Designing a minibinder against an Lrp/AsnC family regulator

The target is a transcriptional regulator of the Lrp/AsnC family from Actinomycetota, or possibly one domain of it. Its binding site comprises one face of a helix, the flanking loops and the neighbouring strands.

Target sequence: MERTYILVQTSLGKAASAAALVSGIQGVVRSDDVTGPYDVIVTAEAESVHLLGQIVARIQAVEGVTRTHACPVPKGHRHGNGGHVGLDPSAECEG

Starting binder, 64 residues in three helices: GPKATDKDIEEYKEVIREAVKKRQDLARDIIEFNITFARLSDSEWAYRLVEAIREVGREILAAQ

Co-folded model of the target and the binder:
């Protein structure tokens, strides 16, 4: 699962409406209108980088959005929740 | 391993085209950002994504 934060600047007065529109995009996990140098902070997840790219492009198209900056999350090598599921990640590296 | 199929590449190109149609004022920013994002992926098919996005960018910028 690939993850990125997207920092969004909006036109004056558009932060709440942009955050709401962004929250409706598939793959957006969280969309908060905030204070500070950015107006909306978005968390997006997808199974691949090209799917994350689609999400970011859809965010860029939202009315009121003026700038975006993606902060891809560099996760460690691998992160699992719960028990081992029998998957051998090294066996799939040569793919 | 993750891979971008021809269908996945075409879907991404179409999403970019739609985004630019909605925000022609941001067309160059959208194209440049997506090229940069694809390069950061450091995946074996990042090259194909970058070339696909560049192709869309040439189509869009030439039409402006």
């Amino acid at each position: 699962m690939e993850r990125t934060y997207i920092l969004v600047q909006t036109s004056l007065g558009k932060a709440a409406s942009a955050a709401a529109l962004v929250s409706g995009i598939q793959g957006v996990v969280r969309s908060d209108d905030v204070t500070g140098p950015y107006d909306v902070i978005v968390t997006a997840e997808a199974e691949s980088v090209h799917l994350l790219g689609q999400i970011v492009a859809r965010i860029q198209a939202v009315e009121g959005v003026t700038r975006t900056h993606a902060c891809p999350v560099p996760k460690g090598h691998r992160h699992g929740n719960g028990g081992h599921v029998g998957l051998d990640p090294s066996a799939e590296c040569e793919g | 391993g993750p891979k971008a199929t021809d269908k996945d590449i075409e879907e991404y190109k179409e999403v970019i085209r739609e985004a630019v149609k909605k925000r022609q004022d941001l067309a160059r920013d959208i194209i440049e950002f997506n090229i940069t994002f694809a390069r950061l992926s450091d995946s074996e098919w990042a090259y194909r994504l970058v070339e696909a996005i560049r192709e869309v960018g040439r189509e869009i910028l030439a039409a402006q």

At the start, the binder's first helix lies along the target helix from H50 to A61, and its second helix reaches across to target A70 and P72. All structures here, and all verdicts on whether binding rises, falls or holds, are computed rather than measured. Every edit is made to the binder, on the running best.

Q: Is the design with L to R at position 26 and D to K at position 42 predicted to bind worse than the start?

A: No, it is predicted to bind far better, and becomes the running best. In the binder's first loop, L26 only grazes the target, whereas R26 hydrogen-bonds to the backbone of target Q60 and T66 and rests against V65 and T66. Position 42 makes no steady contact before or after. Arginine suits exposed backbone carbonyls and is the likelier cause, though the edits are not tested separately.

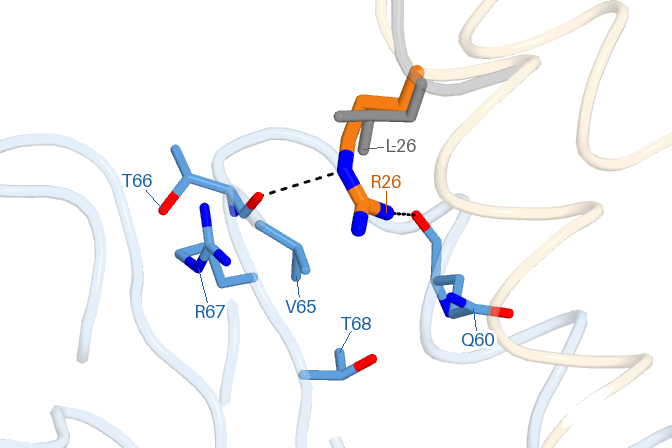
L to R at position 26 near target Q60, V65 and T66, with the old side chain gray, the new one orange and target residues blue. Throughout, dashed lines are the polar contacts of just the one model drawn; the text follows the consensus of the predictions, so the two can differ.

Q: Following R to N at position 26, how does the binder compare with the running best?

A: It is predicted to bind worse, so R26 stays. Asparagine still bonds to the backbone of target Q60 but loses V65 and T66, probably because it is too short to span that stretch.

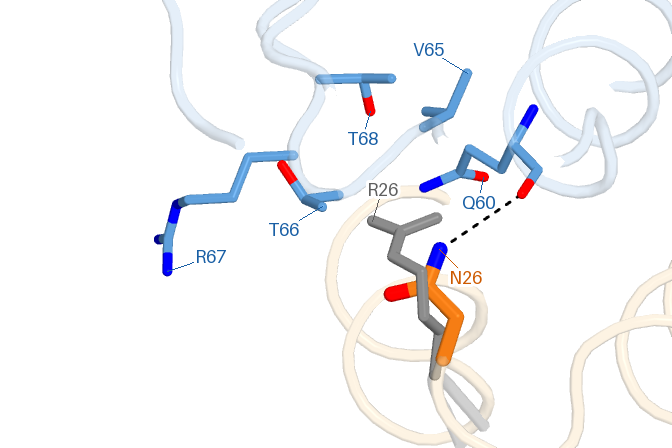
R to N at position 26, with target Q60, V65 and T66.

Q: Is F to N at position 33 a predicted gain-of-affinity edit?

A: Yes, computed affinity improves, and the edit is carried forward. On the binder's second helix, F33 lies against target V56, Q60, T68, H69 and A70; N33 instead hydrogen-bonds to T68. Binder A19, F37 and L40 also gain contact with target A57, V49 and P72 respectively, suggesting that the smaller residue lets the binder settle closer.

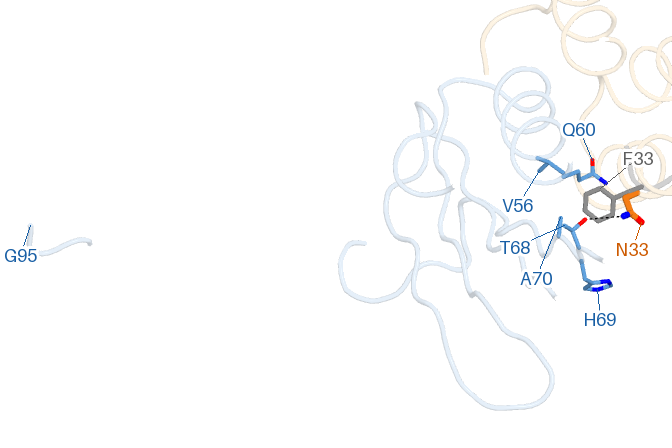
F to N at position 33, with target V56, Q60, T68, H69 and A70.

Q: Can K to M at position 22 with R to E at position 23 be regarded as beneficial?

A: No, the pair is predicted to be highly detrimental and is dropped. In the running best, both residues touch target A61, and binder R23 bonds to the backbone of target V62 and V65. The variant cannot be placed reliably, so its contacts are unknown. Glutamate's inability to donate hydrogen bonds to carbonyls is a plausible cause.

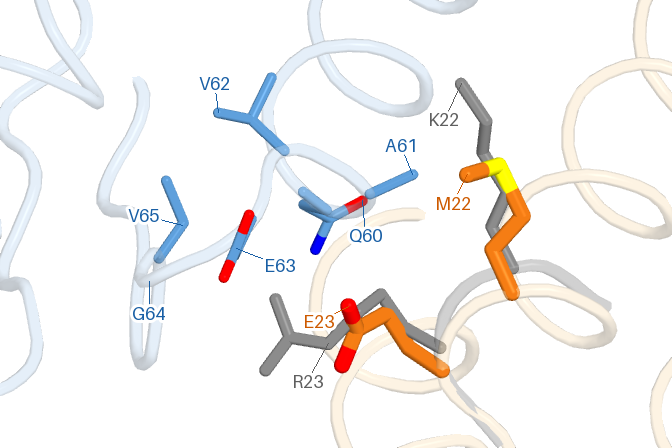
K to M at position 22 and R to E at position 23, with target A61, V62 and V65.

Q: I'm curious: does R to N at position 23 leave the target bound more firmly?

A: No, less firmly in the prediction, so R23 stays. Asparagine loses the backbone bonds to target V62 and V65 and only brushes the surface, while binder R26 loses its bond to target Q60. A new salt bridge from binder D29 to target R67 apparently cannot make up for arginine's reach.

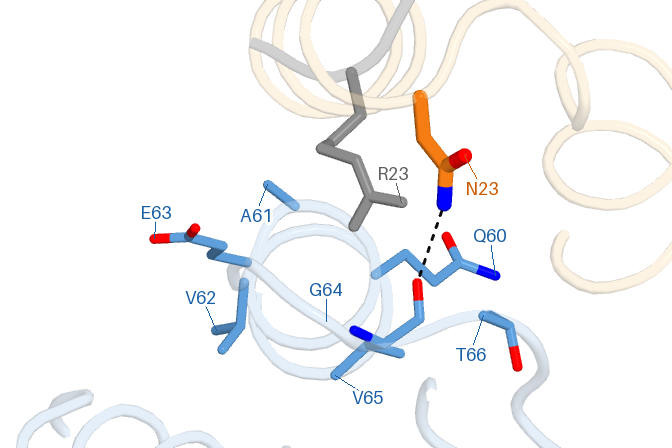
R to N at position 23, with target Q60 through T66.

Q: Is the design with D to Q at position 8 and E to Y at position 11 expected to bind worse than the running best?

A: Yes, it is expected to bind far worse, and is set aside. Beforehand, on the binder's first helix, D8 sits against target H50 and E11 skims target Q54. The variant's position is uncertain. Removing negative charge near target H50 may matter, but neither edit can be singled out.

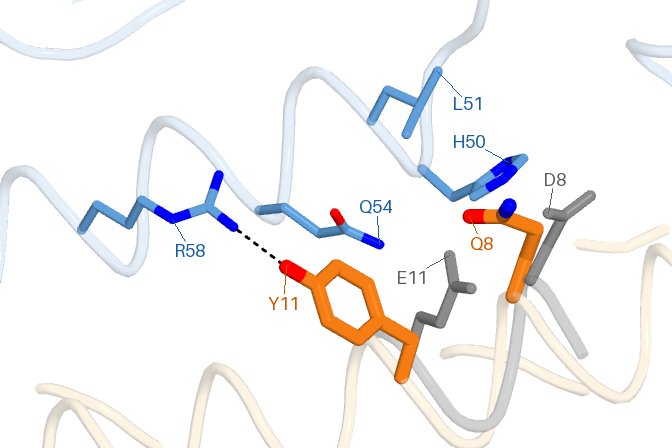
D to Q at position 8 and E to Y at position 11, with target H50, Q54 and R58.

Q: Following A to L at position 4 and L to P at position 49, how does binding compare?

A: Modelled binding is far worse, and neither edit is kept. Binder A4 lies at the edge of target H50, while binder L49 meets target V49 and H50. No dependable arrangement emerges for the variant. Proline may disrupt the third helix, though the bulkier residue at position 4 could also contribute.

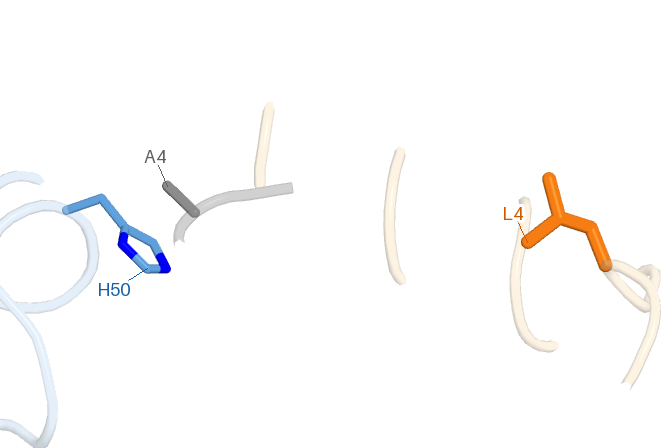
A to L at position 4 beside target H50, with the variant laid onto the earlier design's pose.

Q: Does D to Y at position 8 with R to Q at position 26 bring a gain in predicted affinity?

A: No, predicted affinity falls sharply, and the running best stands. The variant has no trustworthy placement. Its edits replace both an acid beside target H50 and the arginine bridging target Q60 and T66, so they may loosen separate parts of the interface at once.

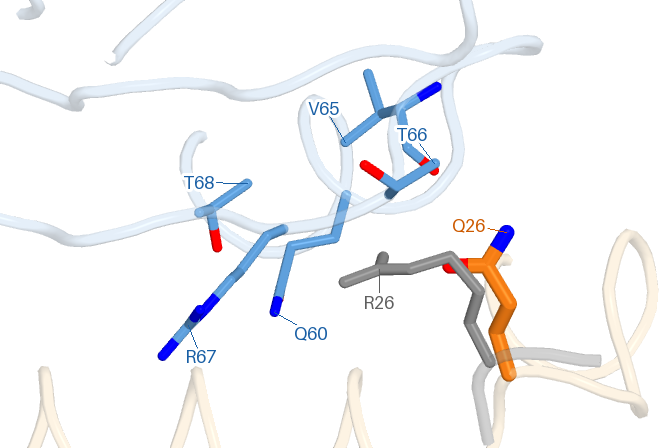
R to Q at position 26 near target Q60, V65 and T66, with the variant laid onto the earlier design's pose.

Q: Can V to A at position 15 with N to H at position 34 be regarded as beneficial?

A: No, the pair is computed to be inconsequential and is not adopted. Binder A15 keeps contact with target Q54 but loses R58. Binder H34, like asparagine, bonds to target Q60, and adds packing against G53, V56 and A57. With other contacts both forming and breaking, gains and losses may cancel.

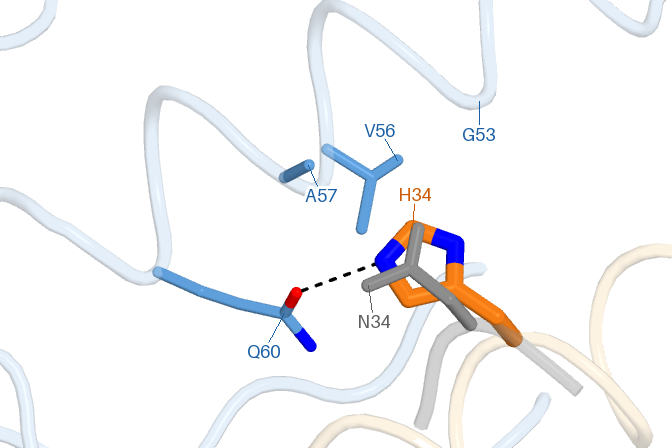
N to H at position 34, with target G53, V56, A57 and Q60.

Q: Do L to N at position 40 and W to D at position 45 leave the target bound more firmly?

A: Yes, more firmly by prediction, and this becomes the running best. Binder position 40 touches target P72 with either side chain, and position 45, on the third helix, has no lasting contact either way. Both become more polar, but the contacts do not explain the gain.

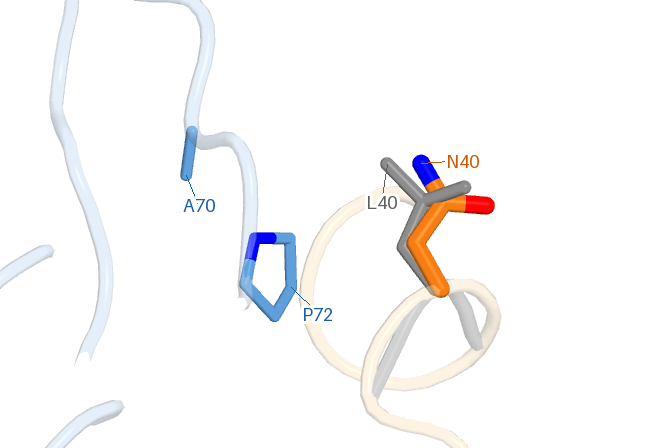
L to N at position 40, with target A70 and P72.

Q: Is the design with Y to S at position 12 and S to D at position 43 predicted to bind worse?

A: Yes, predicted binding is far worse, and both edits are discarded. Binder Y12 covers target G53 and Q54, and binder S43 touches target V49; how the variant sits is unresolved. Serine probably cannot fill the space over a glycine, and aspartate may be unwelcome beside a nonpolar valine.

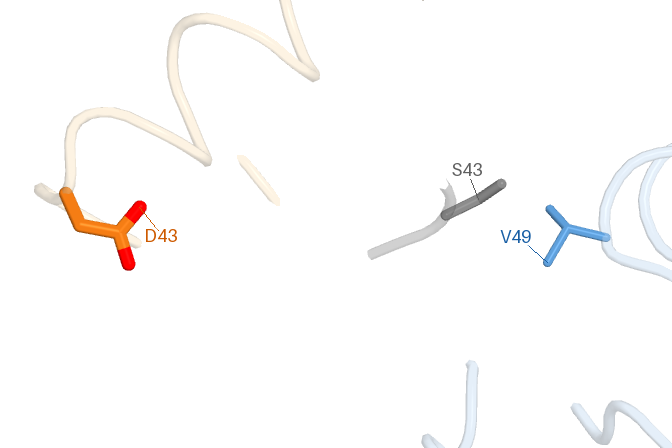
S to D at position 43 beside target V49, with the variant laid onto the earlier design's pose.

Q: Following K to L at position 22 and Q to P at position 24, how does the binder compare?

A: It is modelled to bind better, and both edits are carried forward. Leucine, like lysine, rests on target A61, while position 24 still has no steady contact. Elsewhere, binder Y12 gains target H50, and the backbone of binder D29 bonds to target Q60. Leucine may suit the nonpolar alanine, and proline may stiffen the loop carrying binder R23 and R26; either could be responsible.

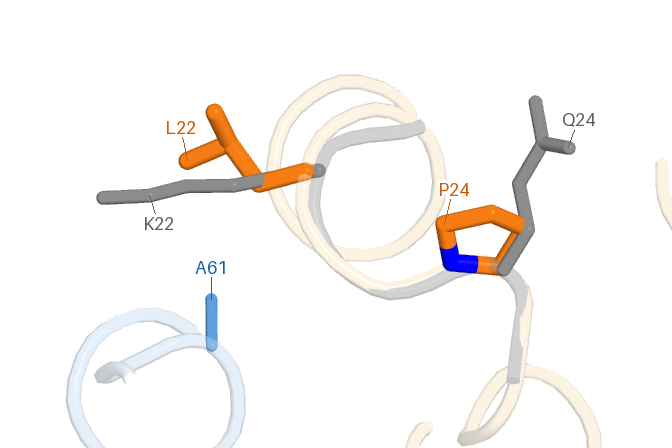
K to L at position 22 and Q to P at position 24, with target A61.

Q: Does N to M at position 34 with N to F at position 40 give a computed gain in affinity?

A: No, computed affinity is about unchanged, so the running best stays. Methionine trades the hydrogen bond to target Q60 for wider packing over G53, V56 and A57, while binder N33 picks up a bond to target Q60, perhaps compensating. Phenylalanine meets target P72, as asparagine does.

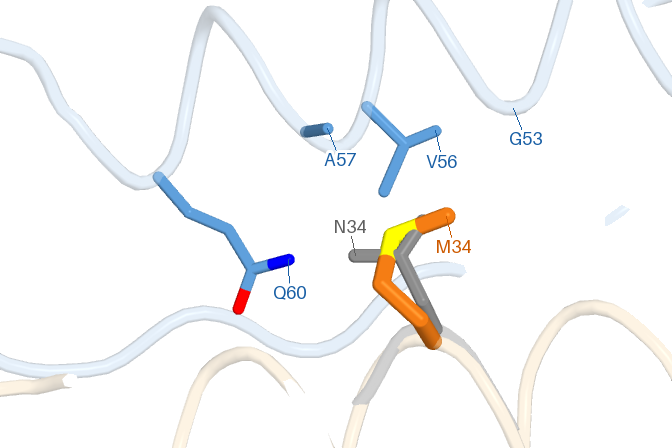
N to M at position 34, with target G53, V56, A57 and Q60.

Q: Can R to N at position 23 with F to L at position 37 be regarded as beneficial?

A: No, the pair is predicted to be very detrimental and is dropped. Binder F37 fills a largely nonpolar patch of target T4, V49, L52, G53, V56, A70 and P72, of which leucine reaches only V56, A70 and P72. Binder N23 bonds to the backbone of target A61 instead of V62 and V65. That edit hurts alone on an earlier design, and the smaller residue at 37 probably adds to the loss.

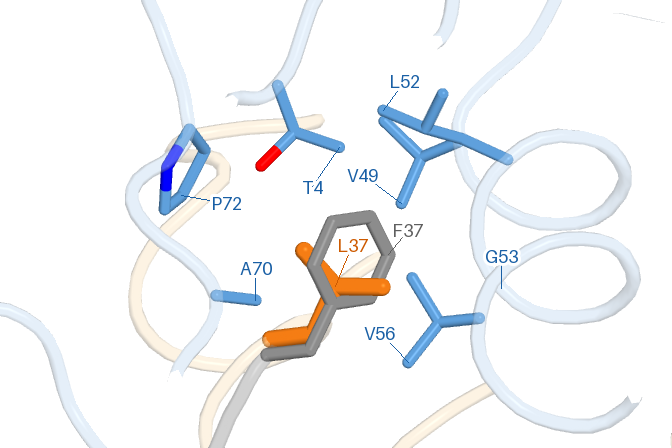
F to L at position 37, with target V49, L52, V56, A70 and P72.

Q: I'm curious whether F to D at position 37 leaves the target bound more firmly. Does it?

A: No, far less firmly in the model, so F37 stays. Aspartate merely grazes target V56 and A70, and binder Y12, A19 and D29 lose contacts too. This lone edit shows that the position matters, presumably because a short, charged side chain cannot replace a ring on a hydrophobic surface.

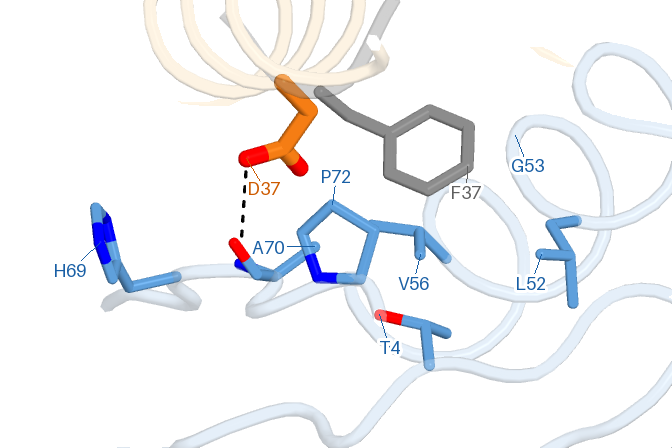
F to D at position 37, with target L52, V56, A70 and P72.

Q: Is the design with I to L at position 30 and N to V at position 40 expected to bind worse?

A: Yes, it is expected to bind worse, and is not kept. Leucine retains target Q60 and adds A57, and valine still meets target P72. However, binder A19 loses target A57, binder N33 its bond to the target T68 backbone, and binder K42 its contact with target P74. The changed shapes may shift the fit.

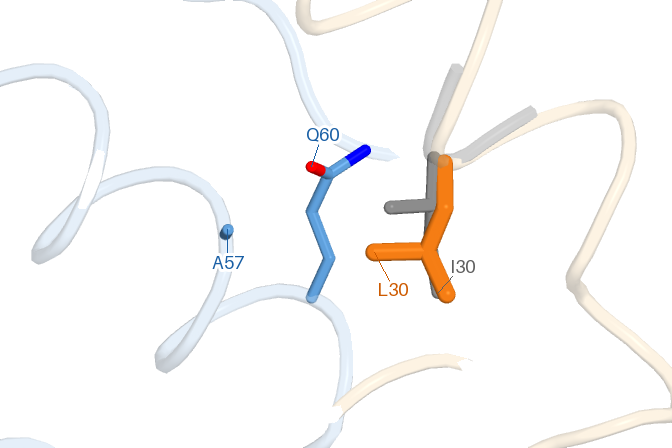
I to L at position 30, with target A57 and Q60.

Q: Following V to A at position 15 alone, how does the binder compare?

A: It is predicted to bind comparably, and V15 is retained. Alanine again touches target Q54 and gives up R58, suggesting that valine's extra reach contributes little.

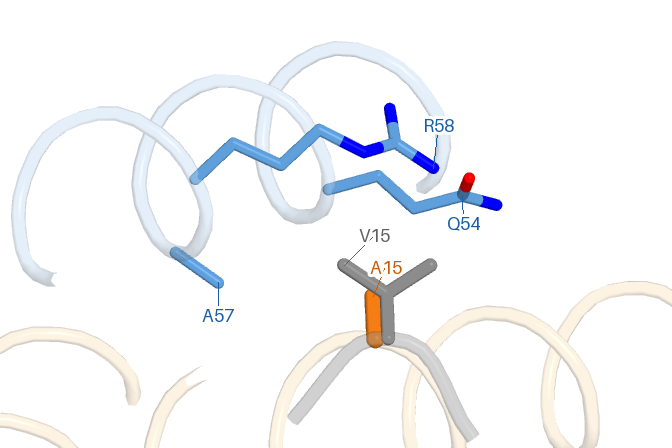
V to A at position 15, with target Q54, A57 and R58.

Q: Does Y to Q at position 12 with L to I at position 49 raise predicted affinity?

A: No, it reduces predicted affinity, and the running best holds. Glutamine bonds to the backbone of target Q54 but loses tyrosine's contact with H50 and G53. Isoleucine, like leucine, touches target H50. Binder G1, P2 and A19 also lose contacts. The missing ring is a plausible cause, although the edits come together.

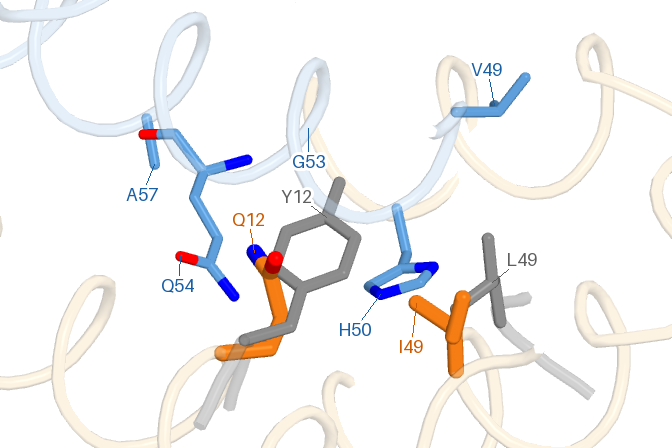
Y to Q at position 12 and L to I at position 49, with target H50, G53 and Q54.

Q: Can A to I at position 4 with I to Y at position 16 be regarded as beneficial?

A: No, the pair is computed to be detrimental and is left out. Where binder I16 hardly reaches target A57, tyrosine lies against it and bonds to the backbone of target G53. Binder I4 still touches target H50, but binder D8 loses its hydrogen bond there, and binder G1 and P2 part from target E2 and S48. The added bulk may displace the binder's N-terminus.

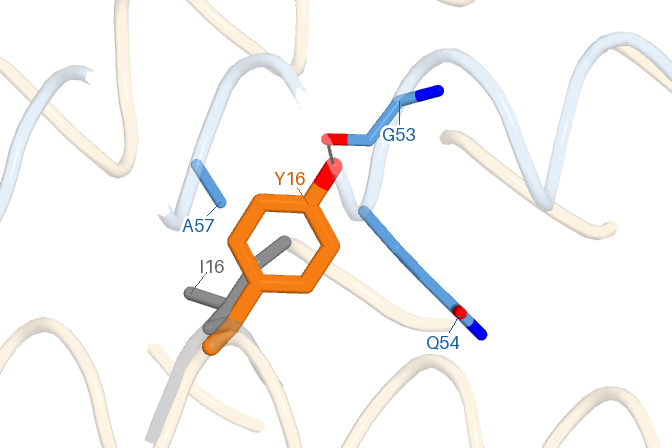
I to Y at position 16, with target G53, Q54 and A57.

The best design overall is the one completed by K to L at position 22 and Q to P at position 24. It also carries R26, N33, N40, K42 and D45, and is predicted to bind far better than the start, with a confidently modelled interface.

Final sequence: GPKATDKDIEEYKEVIREAVKLRPDRARDIIENNITFARNSKSEDAYRLVEAIREVGREILAAQ

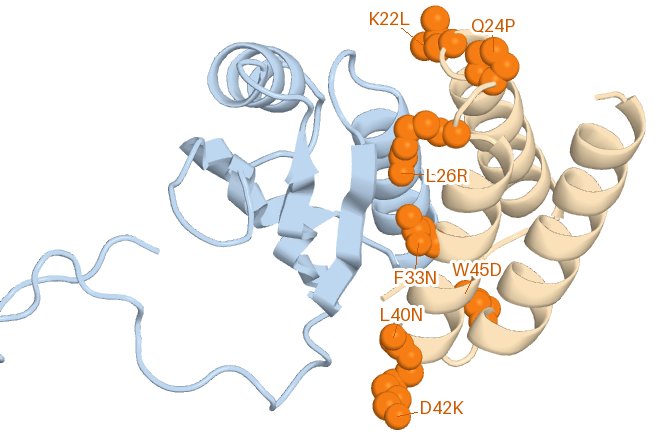
The final complex, with the target pale blue, the binder pale orange and side chains that differ from the start as orange spheres.

The predictions favor a large aromatic residue, phenylalanine, at binder position 37, on the hydrophobic patch around target L52, V56, A70 and P72. They favor arginines at binder positions 23 and 26, long hydrogen-bond donors that reach the target backbone between Q60 and T66, and asparagine over phenylalanine at binder position 33, beside target T68. Paired edits give less direct support for binder Y12 over target G53, for D8 and a small A4 by target H50, and for the binder combinations L22 with P24 and N40 with D45. Binder position 15 tolerates alanine, and position 34 appears to accept histidine or methionine.

The predictions argue against shortening either arginine or putting an acid at position 37. More tentatively, they disfavor losing the ring at position 12, placing proline in the third helix at position 49, and adding bulk around target H50.